# Fitting a minibinder to a Fido domain-containing protein

How does a small helical protein cover a surface that is part oily and part charged? This site on a Fido domain-containing protein from Latilactobacillus fuchuensis mixes aliphatic and aromatic side chains with lysines and acidic residues, spread over helices and loops. A partner has to shield nonpolar surface from water while leaving polar groups either solvated or paired.

The binder is a 94-residue minibinder. Every structure and every effect on binding described here comes from computation, not from measurement.

Target sequence: MTQENQTVQLVFPEKLKFVVEVADTTLFDEPQYPTMASKAGILFIKIIKGHIFSDGNKRTAVATMSIFLNMNHYQLTFTQSELTEFAIQVAKTDNAQLDYQQIYTIIENHLAPLNK

Starting binder: SLFDQKLAQFSPEQREIVLDILEEELEKQIKKAKKGQSEMDFMIDLMLAIVKRLAKAFGDDDDDDDDEESGEILFKALLVAFIFIFSYVEKRRQ

Each round makes one mutation in the template, meaning the best binder so far, and compares the variant with it. Mutated residues always belong to the binder.

## Round 1: L19F

L19, in binder helix 2, has no stable contact with the target. What does L19F do to the binder's predicted affinity?

It lowers it, so leucine stays. The new ring rests against target F12, but the pose shifts, binder S38 loses its hydrogen bond to target E30, and binder M43 leaves target F68. The added contact probably fails to pay for those lost elsewhere.

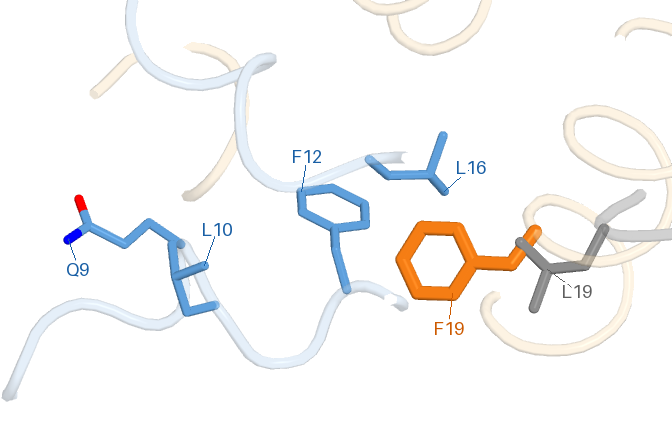
L19F is shown with the old side chain in gray, the new one in orange, and target Q9, L10, F12 and L16 in blue. Each close-up shows one of several predicted models, with close polar atoms joined by dashes; a bond that most other predictions lack is treated as absent in the text.

## Round 2: E39D

E39, in helix 3, only grazes target F28. Is the E39D variant predicted to bind more strongly?

No, it appears comparable, and the template is unchanged. Aspartate keeps the charge on a chain one carbon shorter and makes no lasting target contact in the shifted pose. That suggests the glancing touch is worth little.

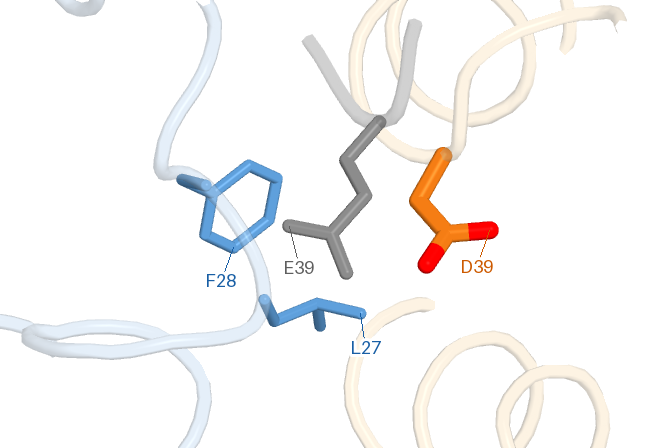
E39D is shown beside target L27 and F28.

## Round 3: V89L

V89, in helix 4, lies against target F28. Is the V89L variant expected to lose affinity?

No, it gains predicted affinity and becomes the template. The pose shifts, and leucine meets the same F28. With an extra carbon and a branch farther from the backbone, it may reach the ring more comfortably. Leucine also generally suits a helix better than valine does.

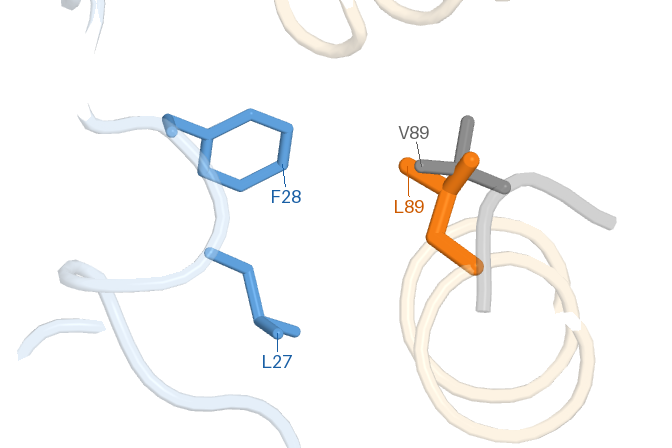
V89L appears next to target L27 and F28.

## Round 4: K52A

In this template, K52 of helix 3 has no consistent target partner. What does K52A do to the computed affinity?

Nothing meaningful, and lysine is retained. Alanine sits against target I52, but a lone methyl group probably buries too little surface to matter. The positive charge also seems dispensable here.

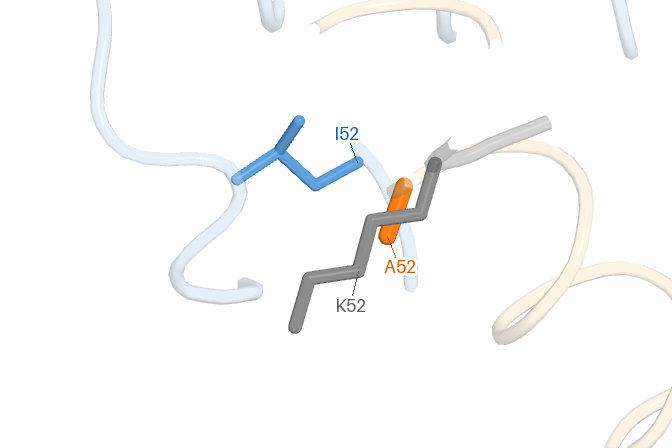
K52A is drawn with target I52.

## Round 5: K56R

K56, farther along helix 3, also makes no regular contact with the target. Is the K56R variant predicted to bind more tightly?

No, it looks much the same and is not adopted. Arginine offers more hydrogen-bond donors than lysine, but it finds no steady partner either, which likely explains the indifference.

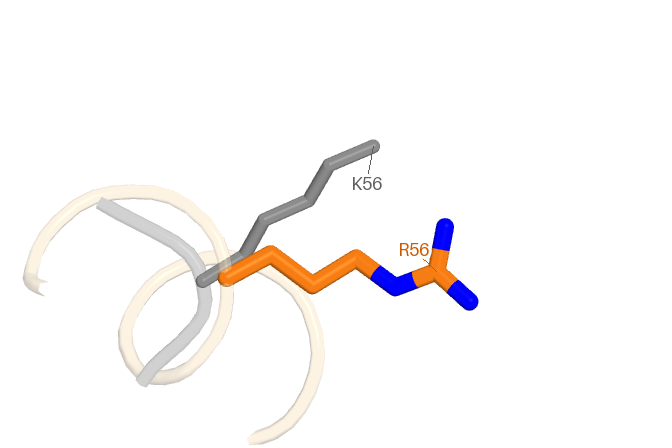
K56R is shown with no target residue near enough to draw.

## Round 6: M40F

M40, in helix 3, nestles among target F28, E30, Y33 and K39. Does the M40F variant lose affinity in the prediction?

No, its predicted affinity rises, and M40F joins V89L in the template. Phenylalanine keeps all four neighbors and adds target I42, although binder M43 loses touch with target L43. A broad, rigid ring plausibly fills this partly aromatic hollow better than flexible methionine does.

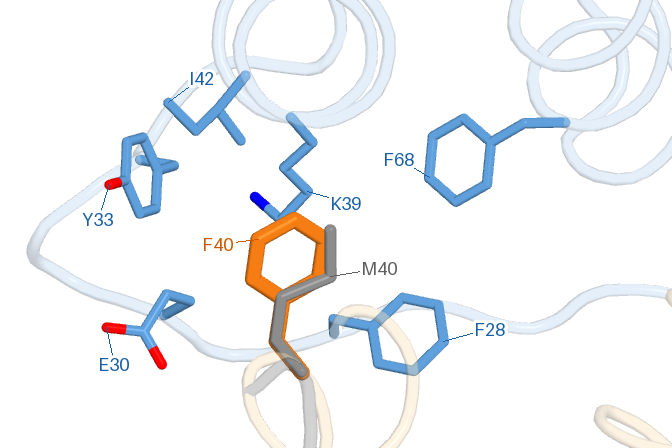
M40F is shown among target F28, E30, Y33, K39, I42 and F68.

## Round 7: I44L

I44, one helical turn on, leans on target L43 and K46. What does I44L do to the modelled affinity?

It holds steady, so isoleucine stays. Leucine keeps target L43 and trades K46 for I42. As the pose shifts, binder E72 forms a salt bridge with target K15, and binder F75 reaches target K15 and L16. These extra contacts bring no evident benefit, and the two isomers seem to serve about equally.

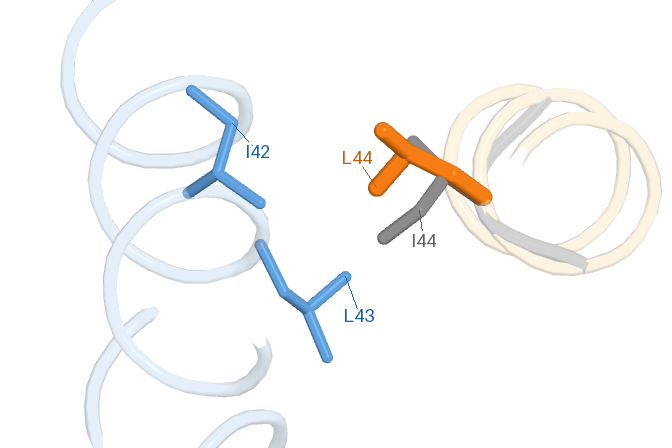
I44L is shown with target I42 and L43, the old binder overlaid on the new pose.

## Round 8: F84Y

F84, in helix 4, covers target L16 and V19. Is the F84Y variant predicted to bind more strongly?

No, it appears comparable, and the template stands. Tyrosine has no stable target contact, but in the altered pose binder L2 meets target V22, and binder F75 meets target K15 and L16. Those gains may offset the local loss.

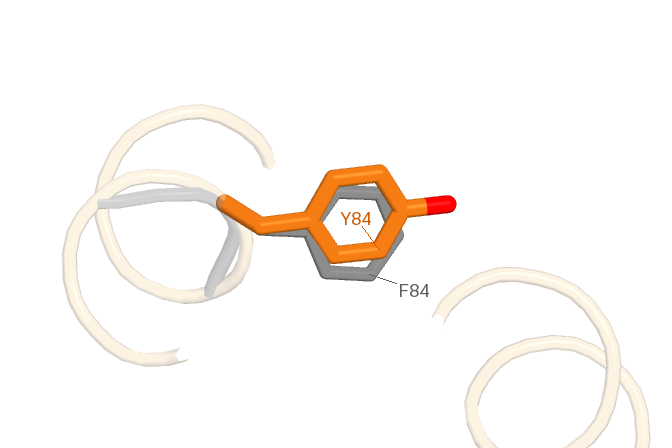
F84Y is shown with the old binder laid onto the new pose and no target residue within drawing range.

## Round 9: L48I

L48, in helix 3, touches target K46 and I47. Is the L48I variant expected to lose affinity?

No, predicted affinity is preserved, though without a gain the mutation is left behind. Isoleucine, which branches closer to the backbone, keeps target K46 and lets go of I47. That single contact appears not to be decisive.

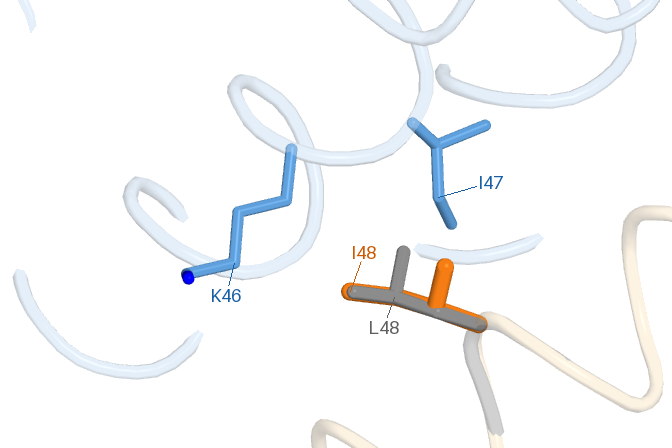
L48I appears beside target K46 and I47, with the old binder superposed on the new pose.

## Round 10: F3W

F3, in helix 1, rests on target F12 and V19. What does F3W do to predicted affinity?

Nothing of note, and phenylalanine remains. The binder shifts, and tryptophan holds only target F12. The larger ring gains no new partners, so extra bulk seems to offer little at this spot.

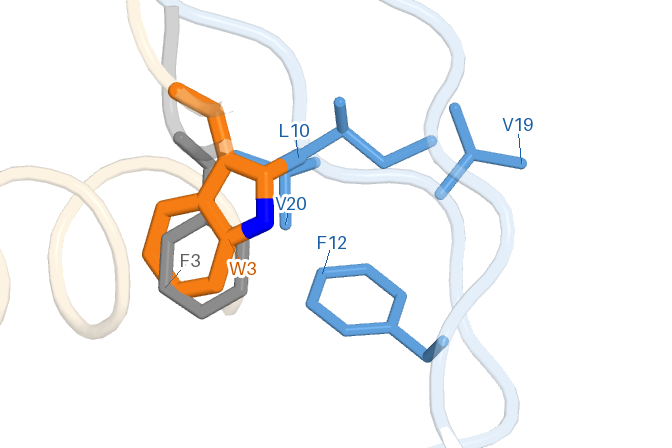
F3W is drawn with target L10, F12, V19 and V20.

## Round 11: F82Y

F82, in helix 4, sits among target T64, I67, F68 and M71. Is the F82Y variant predicted to bind more strongly?

No, it appears to bind more weakly, and the template keeps F82. Tyrosine retains all four neighbors and adds a hydrogen bond to the backbone of target T64, while the pose shifts. Stripping water from a hydroxyl and fitting it into this largely nonpolar pocket probably costs more than the bond returns.

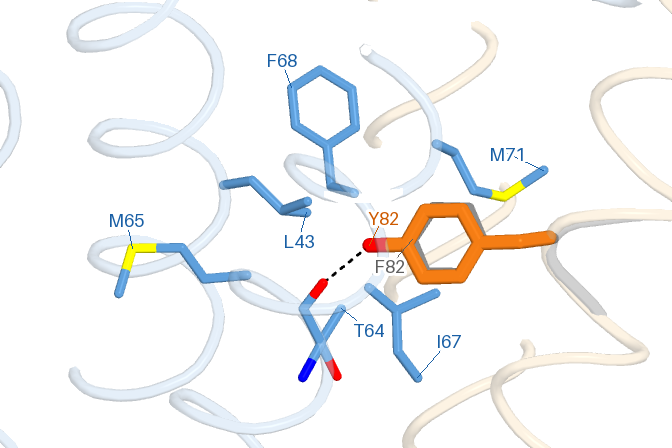
F82Y is shown among target L43, T64, M65, I67, F68 and M71, with the old binder overlaid on the new pose.

## Round 12: A55T

A55, in helix 3, sets its methyl group against target F53. Does the A55T variant lose computed affinity?

No, it is maintained, and the template is unaltered. Threonine merely brushes target T60, while the pose moves so that binder V51 and K52 contact target F53. These neighbors may be taking over the alanine's role.

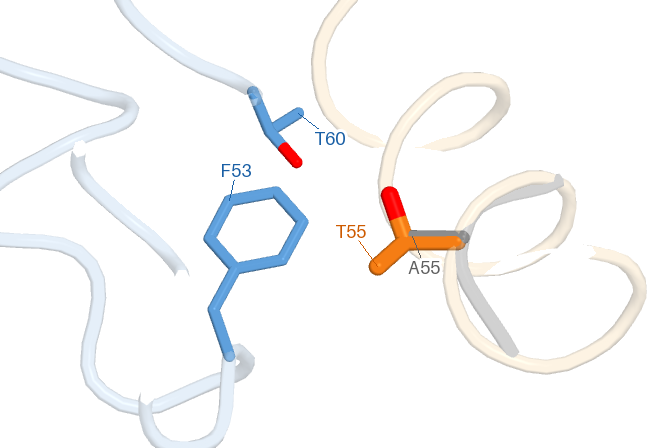
A55T is shown near target F53 and T60, the old binder laid onto the new pose.

## Round 13: F86Y

F86, in helix 4, contacts target T26, F28, F68 and M71. What does F86Y do to the expected affinity?

It stays level, and the mutation is not carried forward. Tyrosine keeps target T26, F28 and M71, loses F68, and forms a hydrogen bond with N72. Unlike at binder position 82, the hydroxyl finds a polar side chain, which may balance the lost packing.

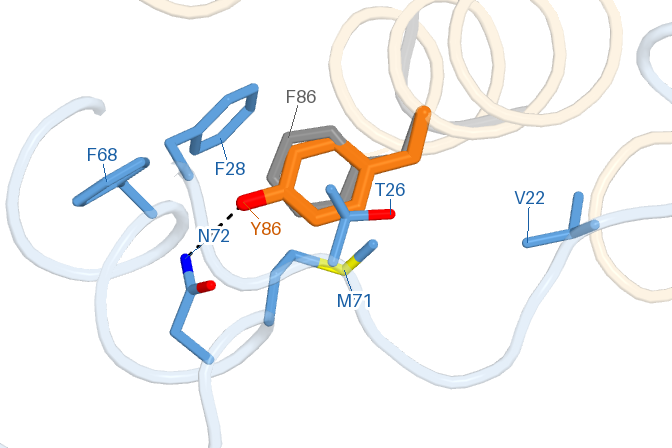
F86Y appears among target V22, T26, F28, F68, M71 and N72.

## Round 14: L89V

L89 lies against target F28, and L89V restores the starting residue, now with binder F40 present. Is this variant predicted to bind more strongly?

No, it appears to bind more weakly, so leucine stays. Valine only skims target T26 and F28. The shifted pose brings binder K6 to target F18 and binder F75 to target K15, apparently without compensating. Together with round 3, this suggests that leucine's reach matters with either methionine or phenylalanine at position 40.

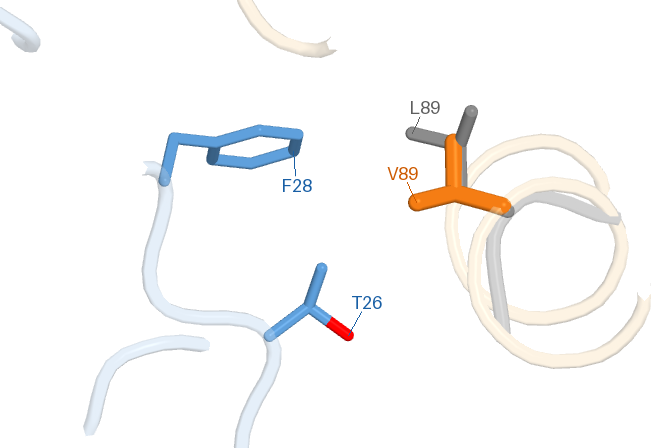
L89V is drawn with target T26 and F28, the old binder superposed on the new pose.

## Round 15: D41E

D41, in helix 3, sits close to target E30, another negative charge. Is the D41E variant predicted to lose affinity?

No, it holds its own, and the template keeps aspartate. Glutamate still lies near target E30, so any repulsion presumably persists. Binder E90 and R93 pick up contacts with target T25, to no clear effect.

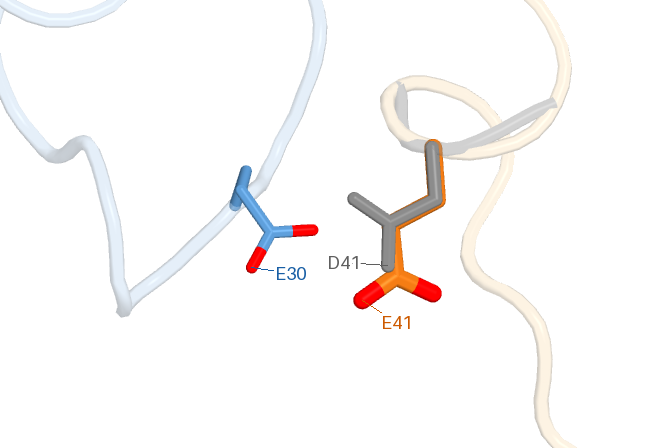
D41E is shown beside target E30, with the old binder overlaid on the new pose.

## Round 16: F75Y

F75, in helix 4, leans against target I67. What does F75Y do to the modelled affinity?

Nothing meaningful, and F75 is retained. Tyrosine touches target A63 as well as I67, and a change of pose brings binder D4 to target L10. This position has fewer target neighbors than position 82, so the hydroxyl may be able to stay in water.

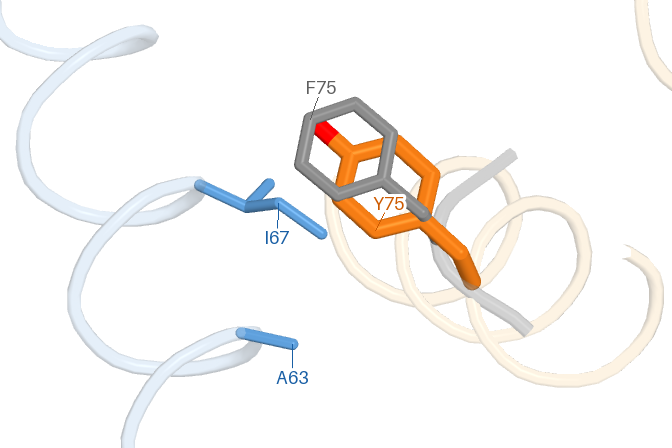
F75Y appears with target A63 and I67.

## Round 17: E27S

E27, in helix 2, lies along target K15 and forms a salt bridge with it. Is the E27S variant predicted to bind more tightly?

No, it looks equivalent, and the template stands. The pose shifts, and the short serine has no lasting target contact. The salt bridge seems to contribute little, as is common when water competes for both charges.

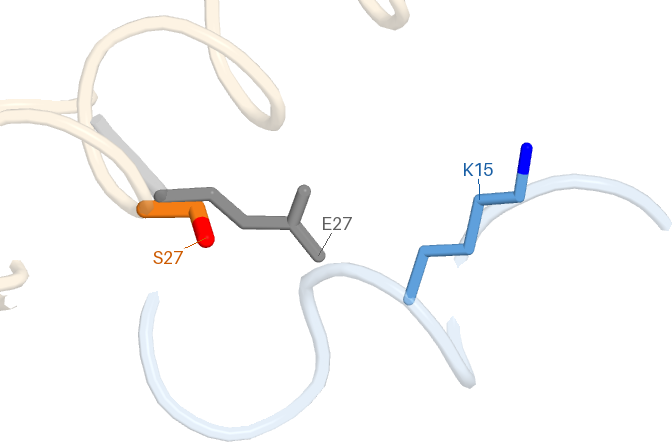
E27S is drawn with target K15.

## Round 18: D4N

D4, in helix 1, has no regular partner on the target. Is the D4N variant expected to lose affinity?

No, predicted affinity is preserved, and aspartate stays. The neutral asparagine just grazes target P13. Elsewhere, binder F82, I83 and S87 gain contacts with target L43, M71 and F18, respectively. The contacts alone do not explain why this yields no improvement.

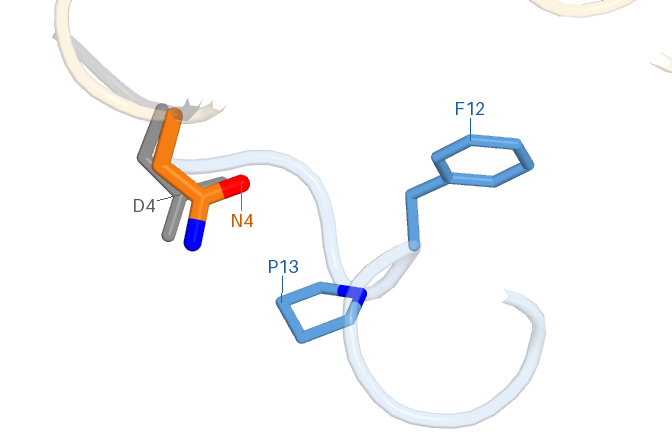
D4N is shown near target F12 and P13.

## Which design comes out best?

It is the one carrying M40F and V89L. It is predicted to bind far better than the starting binder, and its interface is modelled with confidence.

Final binder: SLFDQKLAQFSPEQREIVLDILEEELEKQIKKAKKGQSEFDFMIDLMLAIVKRLAKAFGDDDDDDDDEESGEILFKALLVAFIFIFSYLEKRRQ

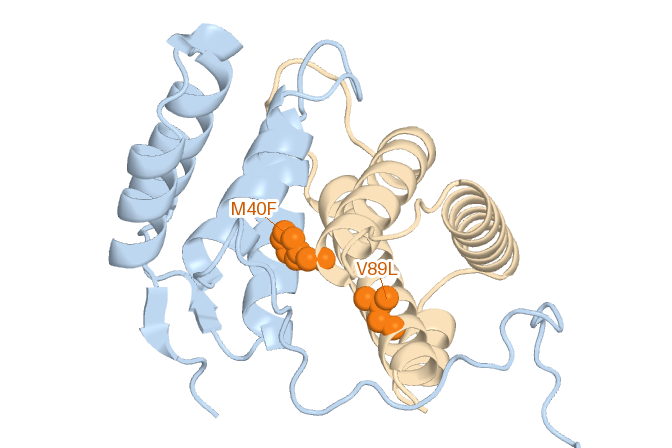
The whole final complex is shown with the target in pale blue, the binder in pale orange, and the M40F and V89L side chains as orange spheres.

## What does this target want from a binder?

The predictions favor a broad nonpolar face built from binder helices 3 and 4. Both improvements touch target F28. Position 40 does better with phenylalanine than methionine, its ring also meeting target E30, Y33, K39 and I42, and position 89 does better with leucine than valine. Position 82 favors phenylalanine over tyrosine against target T64, I67, F68 and M71.

Binder M43, I44, M47, L48, F75, L79 and F86 fill out that face, while F3 and F84 cover the target loop around V19. Those that are tested prove more forgiving: leucine and isoleucine are comparable at 44 and 48, tyrosine is tolerated at 75, 84 and 86, and tryptophan at 3. The mutations at charged positions 4, 27, 39, 41, 52 and 56 leave predicted affinity about level, even when a salt bridge disappears.

The predictions argue against a hydroxyl at 82, the shorter valine at 89, and phenylalanine at 19, where a new contact comes with losses elsewhere. They favor a close nonpolar fit around target F28 and F68 over simply adding contacts or hydrogen bonds.